Scientist: The target is ORFF (NCBI gi: 806602), or possibly one domain of it.

Target sequence: MLLTIRVPELNNKEFSFKDSTANIKMATRLMKKSFQDQVDAQEASEVSEENKDISKMSDEEYLQYQIEQNKKQIHTFDTELKSIDFTIEILGKILGLNKKDSSILEELSLTEIGELLAHVSFRLNNPGVSEDEYWDLQEVGSTKK

Starting minibinder sequence: SERKEQLKRVFKVYKEAKEKLNLDNLPSILAVLQKEKDKITDPSIRLNYTSFMAVLVFLYRMIRLQSQ

Predicted starting complex, target first:
């Protein structure tokens, strides 16, 4: 089934894609990645908390503690950047963007990327729901007009 | 029309969760969606809850990144 979405954040540009096995697999990979990254982040946080008795550290121990905290922060940033890049890559593939146009998604805020992800995922999960019906569902609890 | 009402409920729950989401409450936010998902037998509606949970996890991590 060919699905068409309208993206207000991209000047109401329309994109068409099928509810193909390939697109469903790509959306599933995003869900998997999202949950996996959170599990990995939680496990890393638990290790950090086990090592935080700062009040009893010598100046030398505190310096080493700061270095280890910085290393953990660098890893966290790397993980987050990879997650953003993967999300944009998958959205670009689903939306049929070429390599040049995929950079358009990098102009969106992270919140707008999340909303686009929710929009695309919903339409793939509900191919019988039209784009107009999607927007009607979005009006739940909002001002009519 | 039961399916349409369930989809409206999915969106309402998701929108409220997104508005409440902060650095401290991801587990309770996800628990809200999980409790709603547990009431549903239609696999398609259950998948919608899971997909929105994944989106909320993504948004949480972006909020956390921006707070660094």
């Amino acid at each position: 089934m060919l699905l068409t979405i309208r993206v207000p954040e991209l000047n109401n540009k329309e994109f068409s894609f099928k509810d193909s096995t390939a697109n469903i697999k790509m959306a599933t990979r995003l869900m998997k990645k999202s949950f996996q990254d959170q599990v990995d982040a939680q496990e890393a946080s638990e290790v950090s908390e086990e090592n935080k008795d700062i009040s009893k550290m010598s100046d030398e121990e505190y310096l080493q503690y700061q270095i280890e905290q910085n290393k953990k922060q660098i890893h966290t940033f790397d993980t987050e950047l990879k997650s953003i890049d993967f999300t944009i890559e998958i959205l670009g593939k689903i939306l049929g963007l070429n390599k040049k146009d995929s950079s358009i998604l990098e102009e969106l805020s992270l919140t707008e990327i999340g909303e686009l992800l929710a929009h695309v995922s919903f339409r793939l999960n509900n191919p019988g729901v039209s784009e107009d019906e999607y927007w009607d569902l979005q009006e739940v609890g909002s001002t009519k007009k | 029309s039961e399916r349409k009402e369930q989809l409206k409920r999915v969106f309402k729950v998701y929108k409220e969760a997104k508005e409440k989401l902060n650095l401290d409450n991801l587990p309770s936010i996800l628990a809200v969606l999980q409790k709603e998902k547990d009431k549903i037998t239609d696999p398609s509606i259950r998948l919608n809850y899971t997909s929105f949970m994944a989106v909320l996890v993504f948004l949480y991590r972006m909020i956390r990144l921006q707070s660094q």

Colleague: Every structure and binding effect we discuss is computed rather than measured.

Scientist: Should K15Q be considered a predicted gain-of-binding variant?

Colleague: No, predicted binding is neutral. Lys15, in the binder's first helix, hydrogen-bonds to the backbone of target Gln138. Glutamine also bonds to that residue, so the positive charge seems dispensable. The starting design remains the running best.

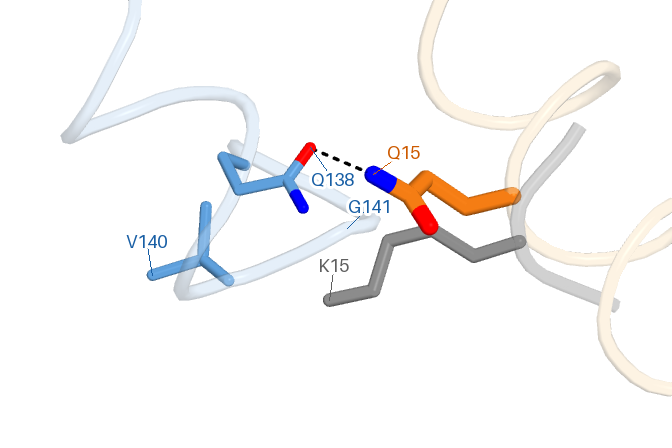
K15Q beside target Gln138, Val140 and Gly141, with the old side chain gray, the new one orange and target residues blue. The close-ups each come from a single predicted structure, whose polar contacts are dashed; the description keeps to bonds found in a majority of the models.

Scientist: What is your verdict on L65D with Q66H: a help, a hindrance, or neither?

Colleague: A large hindrance, as modelled. Near the end of the binder's third helix, Leu65 rests against target Phe77 and Glu80, while Gln66 grazes target Leu110. Neither replacement holds a steady contact. Aspartate puts a negative charge near Glu80, a plausible cause, though the two substitutions can't be separated.

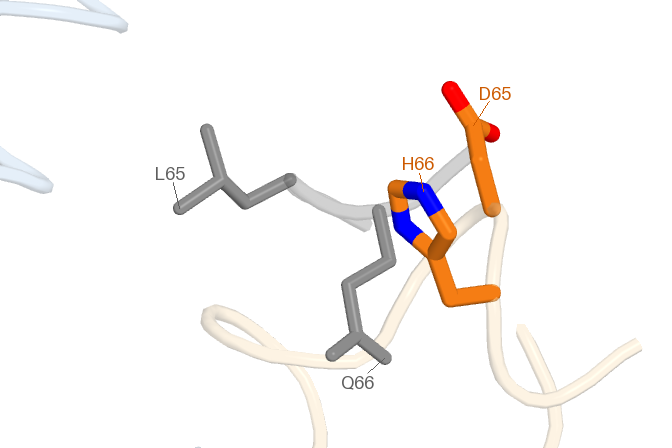
L65D and Q66H, with the old binder laid onto the new pose and no target residue close enough to draw.

Scientist: Suppose someone swaps in S44L and L65Q. Is that an upgrade?

Colleague: No, a predicted downgrade. In the binder's third helix, position 44 only brushes the target around Asn125, whether serine or leucine. Gln65 keeps target Glu80 but loses Phe77. A polar side chain may suit that spot poorly even without a charge, although S44L could contribute.

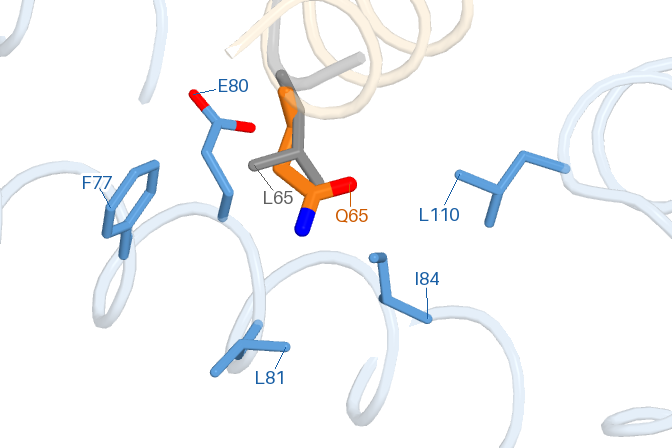
L65Q among target Phe77, Glu80, Leu81, Ile84 and Leu110.

Scientist: Tell me what V57L with L65I does to predicted affinity.

Colleague: It leaves it about unchanged. Binder Val57, midway along the third helix, touches target Phe35 and Gln38, and leucine adds Ser34, though binder Ala54 loses its backbone hydrogen bond there. Ile65 keeps target Glu80 and gives up Phe77, as glutamine does. That suggests hydrophobic character at 65 matters more than that particular contact.

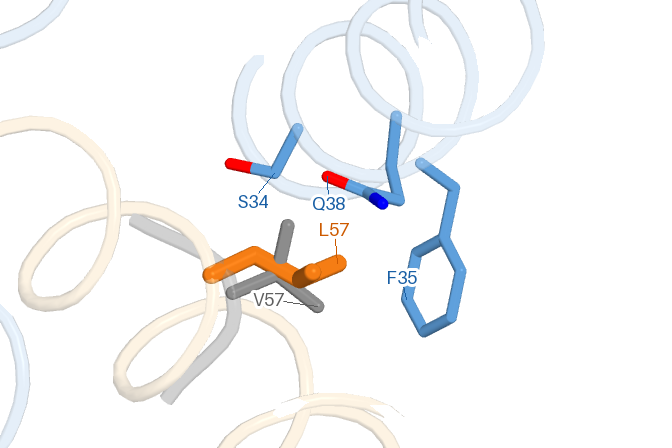
V57L beside target Ser34, Phe35 and Gln38.

Scientist: Compared with the running best, does the version with R3K and S51T bind better?

Colleague: No, predicted binding is on a par. In the binder's first helix, Arg3 hydrogen-bonds to target Asn126, which the shorter lysine fails to hold. In the third, Thr51 preserves serine's hydrogen bond to target Asn125 and adds packing against Met31. The effects may be small, or may cancel.

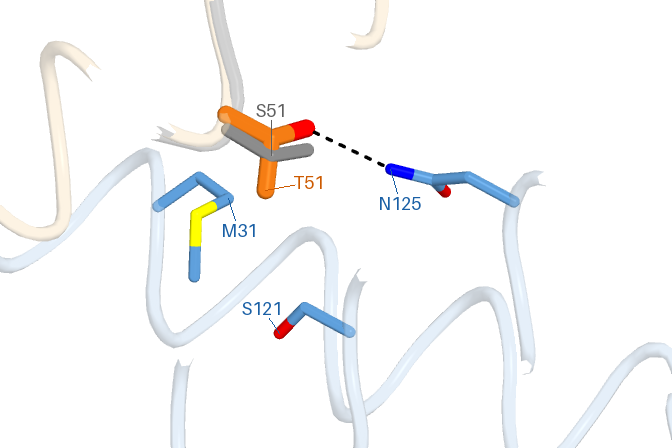
S51T with target Met31, Ser121 and Asn125.

Scientist: Does Y14K count as a gain-of-binding variant?

Colleague: No, it is predicted to lose a great deal of binding. Tyr14, in the binder's first helix, hydrogen-bonds to target Glu115. Lysine finds no stable partner despite its complementary charge, and binder Phe52 loses target Ala118 and Phe122. The Glu115 bond also disappears in some neutral rounds, so I infer that the ring matters, perhaps by supporting nearby packing.

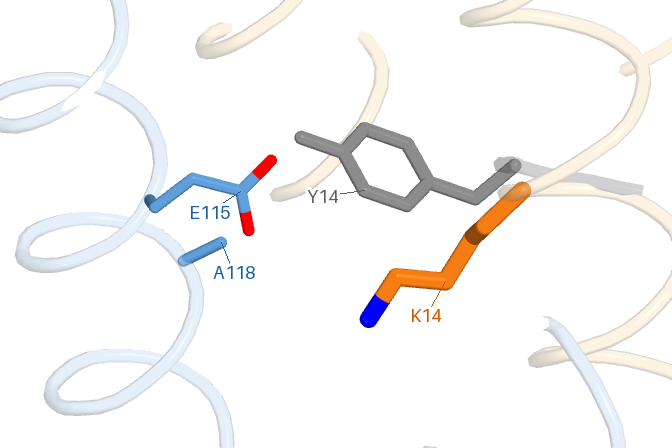
Y14K near target Glu115 and Ala118.

Scientist: And your verdict on T50W: help, hindrance, or neither?

Colleague: Neither, really, in the predictions. Thr50, in the binder's third helix, lies against target Phe35, and so does tryptophan. The much larger ring finds no additional partner, so there seems to be room here but little reward for filling it.

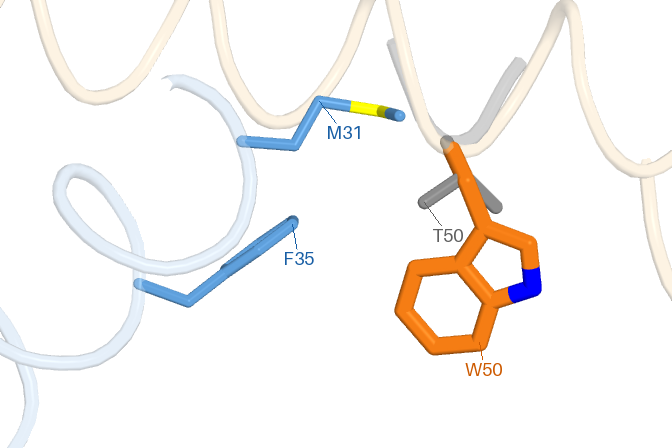
T50W beside target Met31 and Phe35.

Scientist: Suppose L26Q and L59I go in together. Would that be an upgrade?

Colleague: No, a large predicted downgrade. Leu26, in the binder's second helix, packs against target Gln38, which glutamine scarcely reaches. In the third helix, Leu59 skims target Leu110, Thr111 and Gly114, while isoleucine settles on Gly114. The weakened contact points toward position 26, but isoleucine's branching near the backbone could also strain its helix.

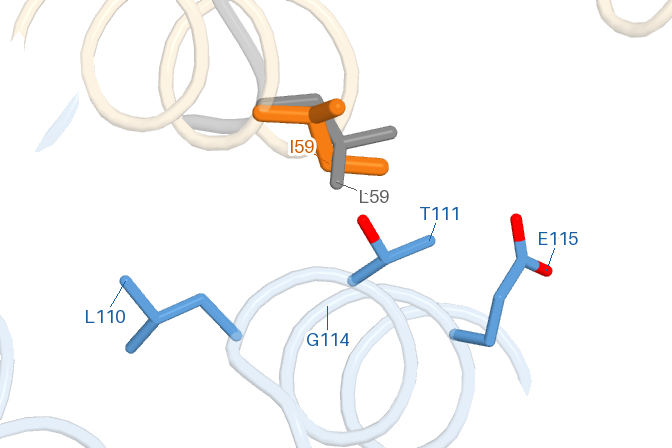
L59I near target Leu110, Thr111, Gly114 and Glu115.

Scientist: What does K12L do to affinity?

Colleague: Predicted affinity stays about the same. Lys12, in the binder's first helix, makes only glancing contact with target Val140. Leucine packs against it properly, a sensible hydrophobic pairing, but this patch near the end of the target chain seems to offer little.

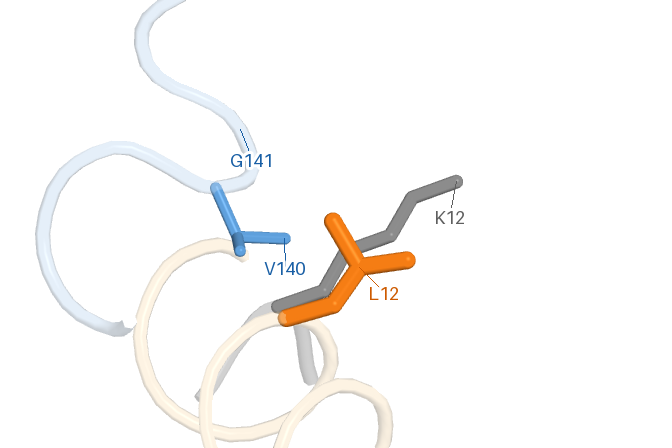
K12L beside target Val140 and Gly141.

Scientist: Against the running best, does V55H with L59M improve binding?

Colleague: No, modelled binding declines. Val55, in the binder's third helix, fits against target Gly114, Leu117 and Ala118. Histidine loses Gly114, which Met59 only brushes, and binder Tyr14 and Lys18 both lose contacts with target Glu115. A bulkier, polar ring may fit poorly on this close, nonpolar surface, though methionine may share the blame.

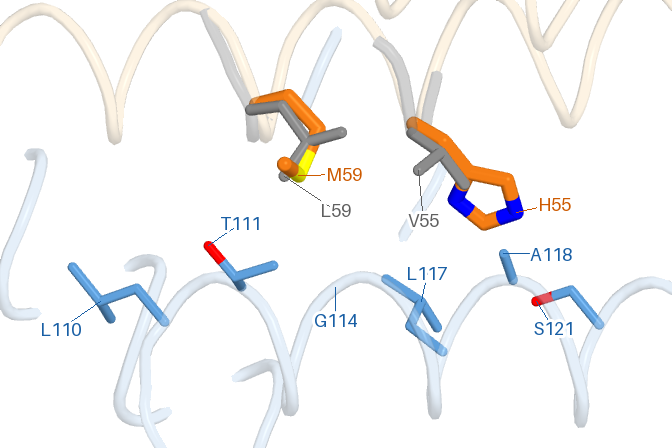
V55H and L59M with target Leu110, Thr111, Gly114, Leu117, Ala118 and Ser121.

Scientist: Should K8M with L26H be considered a gain-of-binding variant?

Colleague: No, it loses predicted binding. Met8, in the binder's first helix, keeps lysine's packing on target Leu137 and adds Val140. His26, however, gives up leucine's contact with target Gln38 and finds no substitute. Another round now pairs a polar residue at 26 with a loss, which is suggestive without isolating it.

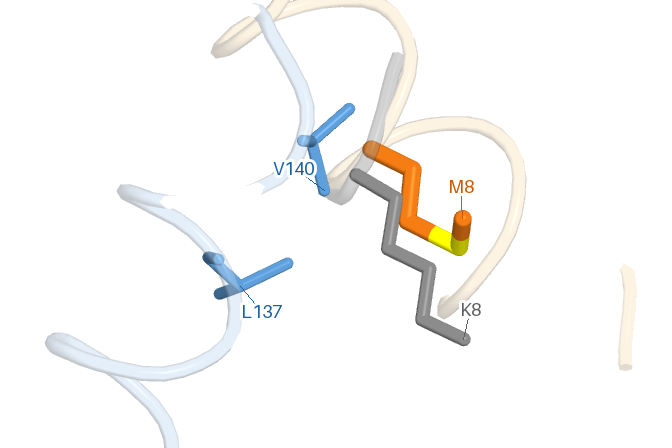
K8M beside target Leu137 and Val140.

Scientist: How would you judge V57T: help, hindrance, or neither?

Colleague: A predicted help, and it becomes the running best. Binder Thr57 keeps target Gln38 but drops valine's contact with Phe35, while binder Leu59 settles onto target Gly114. Threonine has nearly valine's shape, and its hydroxyl may suit the polar neighbor. No new hydrogen bond appears, though, so the contacts don't really explain the gain.

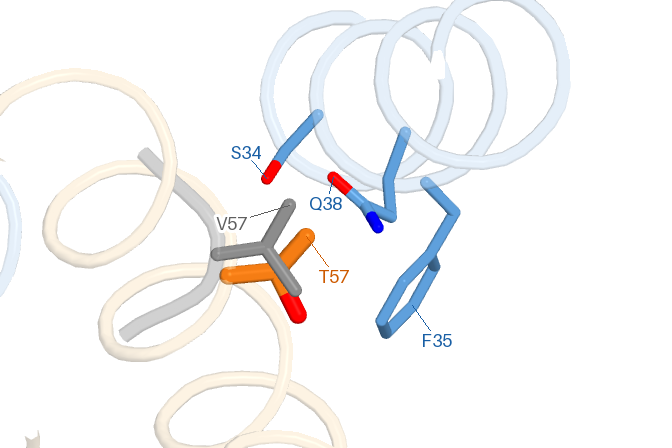
V57T with target Ser34, Phe35 and Gln38.

Scientist: Suppose someone adds L7T and R61Y to that design. An upgrade?

Colleague: No, a large downgrade in the model. Binder Arg61, in the third helix, forms salt bridges with target Asp37 and Glu80 and a hydrogen bond with Ser83. Tyrosine still packs there and bonds to the Asp37 backbone, but loses those interactions. In the first helix, Thr7 keeps leucine's contact with target Phe122 and trades Asn126 for Leu137. Removing a positive charge between acidic residues is the likelier cause, though it isn't isolated.

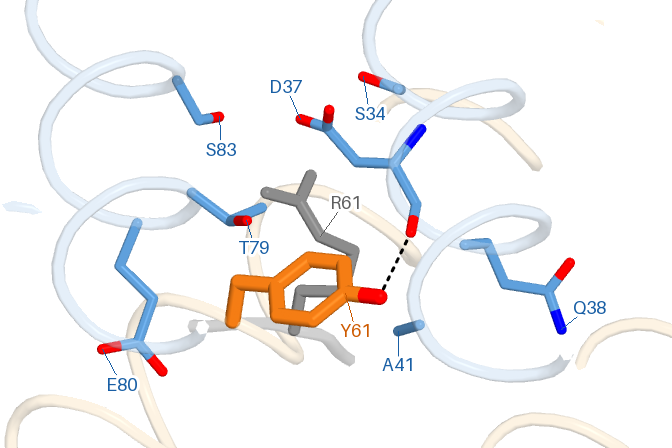
R61Y amid target Ser34, Asp37, Gln38, Ala41, Thr79, Glu80 and Ser83.

Scientist: Tell me how L59F affects affinity.

Colleague: It leaves predicted affinity essentially unchanged. Binder Leu59 touches target Gly114, and phenylalanine extends to Thr111 and Glu115 as well. Meanwhile, binder Tyr14 loses its packing on target Ala118, and binder Lys18 its packing on Glu115. The ring may simply gain what its neighbors surrender.

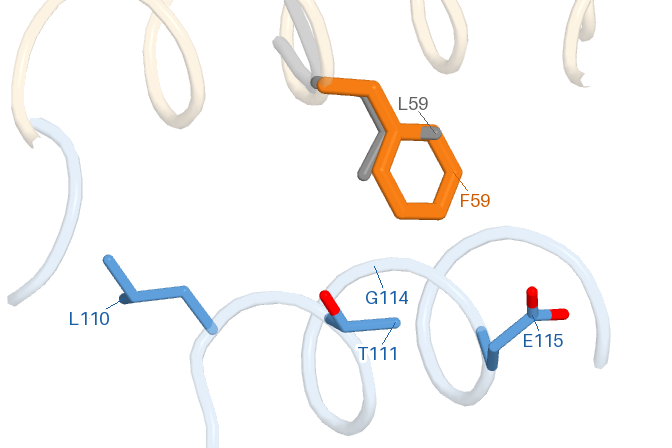
L59F beside target Leu110, Thr111, Gly114 and Glu115.

Scientist: Compared with the running best, does K4R with L47R bind better?

Colleague: Yes, predicted binding improves, and both substitutions carry forward with V57T. In the binder's first helix, Lys4 hardly reaches target Glu133, whereas arginine forms a salt bridge with it and packs against Leu137. In the third helix, Leu47 rests on target Met31 and Asn125. Arginine gives up Met31 but hydrogen-bonds to Thr28 and Asn125. Its long reach plausibly suits both polar sites, though either substitution could carry the gain.

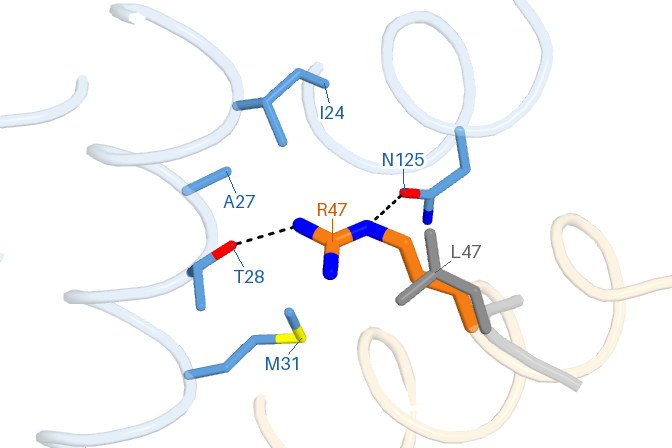
L47R with target Ile24, Ala27, Thr28, Met31 and Asn125.

Scientist: Is F11L with F58W a gain-of-binding variant?

Colleague: Yes, it gains predicted binding and becomes the running best. In the binder's first helix, Leu11 keeps target Phe122, Leu137 and Gln138, losing phenylalanine's contact with Tyr134. In the third helix, Phe58 sits against target Thr87, Ile113 and Gly114. Tryptophan retains these, reaches Ile84 and Leu110, and hydrogen-bonds to Ser83 and Thr87. A larger ring with a hydrogen-bond donor seems well matched to a hydrophobic pocket bordered by hydroxyls, but F11L may contribute too.

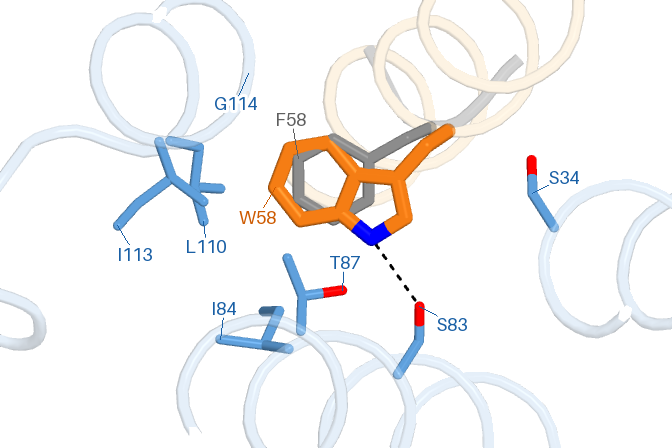
F58W among target Ser34, Ser83, Ile84, Thr87, Leu110, Ile113 and Gly114.

Scientist: What is your verdict on K18N with L26S: help, hindrance, or neither?

Colleague: A large predicted hindrance. In the running best, Lys18 in the binder's first helix forms a salt bridge with target Glu115, and binder Leu26 packs against target Gln38. The variant can't be placed reliably on the target, so its contacts are unknown. Shorter, uncharged polar side chains could forfeit both interactions or unsettle the binder's fold.

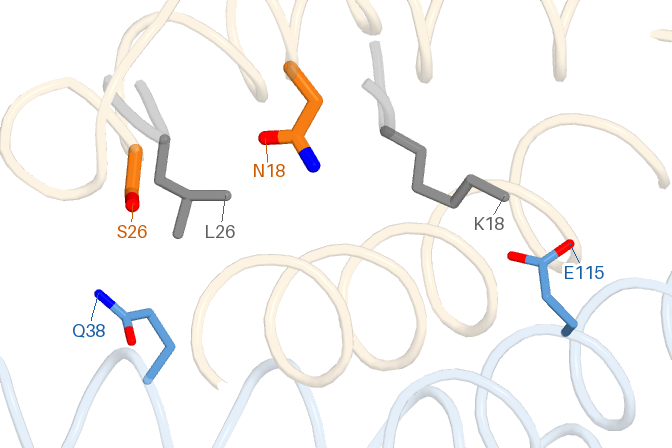
K18N and L26S near target Gln38 and Glu115, with the variant laid onto the earlier design's pose.

Scientist: Which design is best overall?

Colleague: The one carrying K4R, F11L, L47R, V57T and F58W. It is predicted to bind far better than the starting design, with a confidently modelled interface.

Final sequence: SERREQLKRVLKVYKEAKEKLNLDNLPSILAVLQKEKDKITDPSIRRNYTSFMAVLTWLYRMIRLQSQ

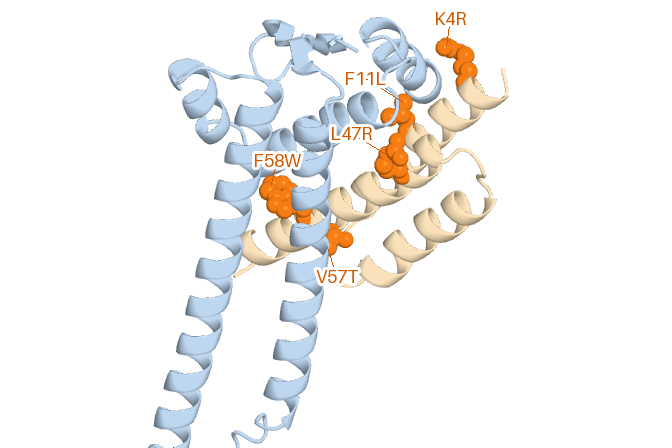
The final complex, with the target pale blue, the binder pale orange and side chains that differ from the start as orange spheres.

Scientist: So what does this target want from a binder?

Colleague: The predictions favor a largely hydrophobic third helix with well-placed polar partners. Binder Trp58 fills the pocket around target Ile84, Thr87 and Ile113, while compact Val55 and aromatic Phe52 cover the surface from target Gly114 to Phe122. Binder Met62 and Leu65 extend the packing toward target Leu110 and Phe77, and threonine is preferred to valine at 57, beside target Gln38. From the other helices, the predictions favor keeping aromatic Tyr14 and hydrophobic Leu7, Leu11 and Leu26.

They also favor positive charges facing the target's acids: binder Arg61 at Glu80, Lys18 at Glu115 and Arg4 at Glu133. Binder Arg47, Asn48 and Ser51 supply hydrogen bonds around target Asn125.

The changes to avoid are lysine at binder position 14, polar residues at 26 or 65, histidine at 55 and loss of charge at 18 or 61, although only the first is seen in isolation. Added hydrophobic surface at 12, 50 or 59 brings no predicted benefit, so the predictions favor matching each site's shape and chemistry over simply adding contact.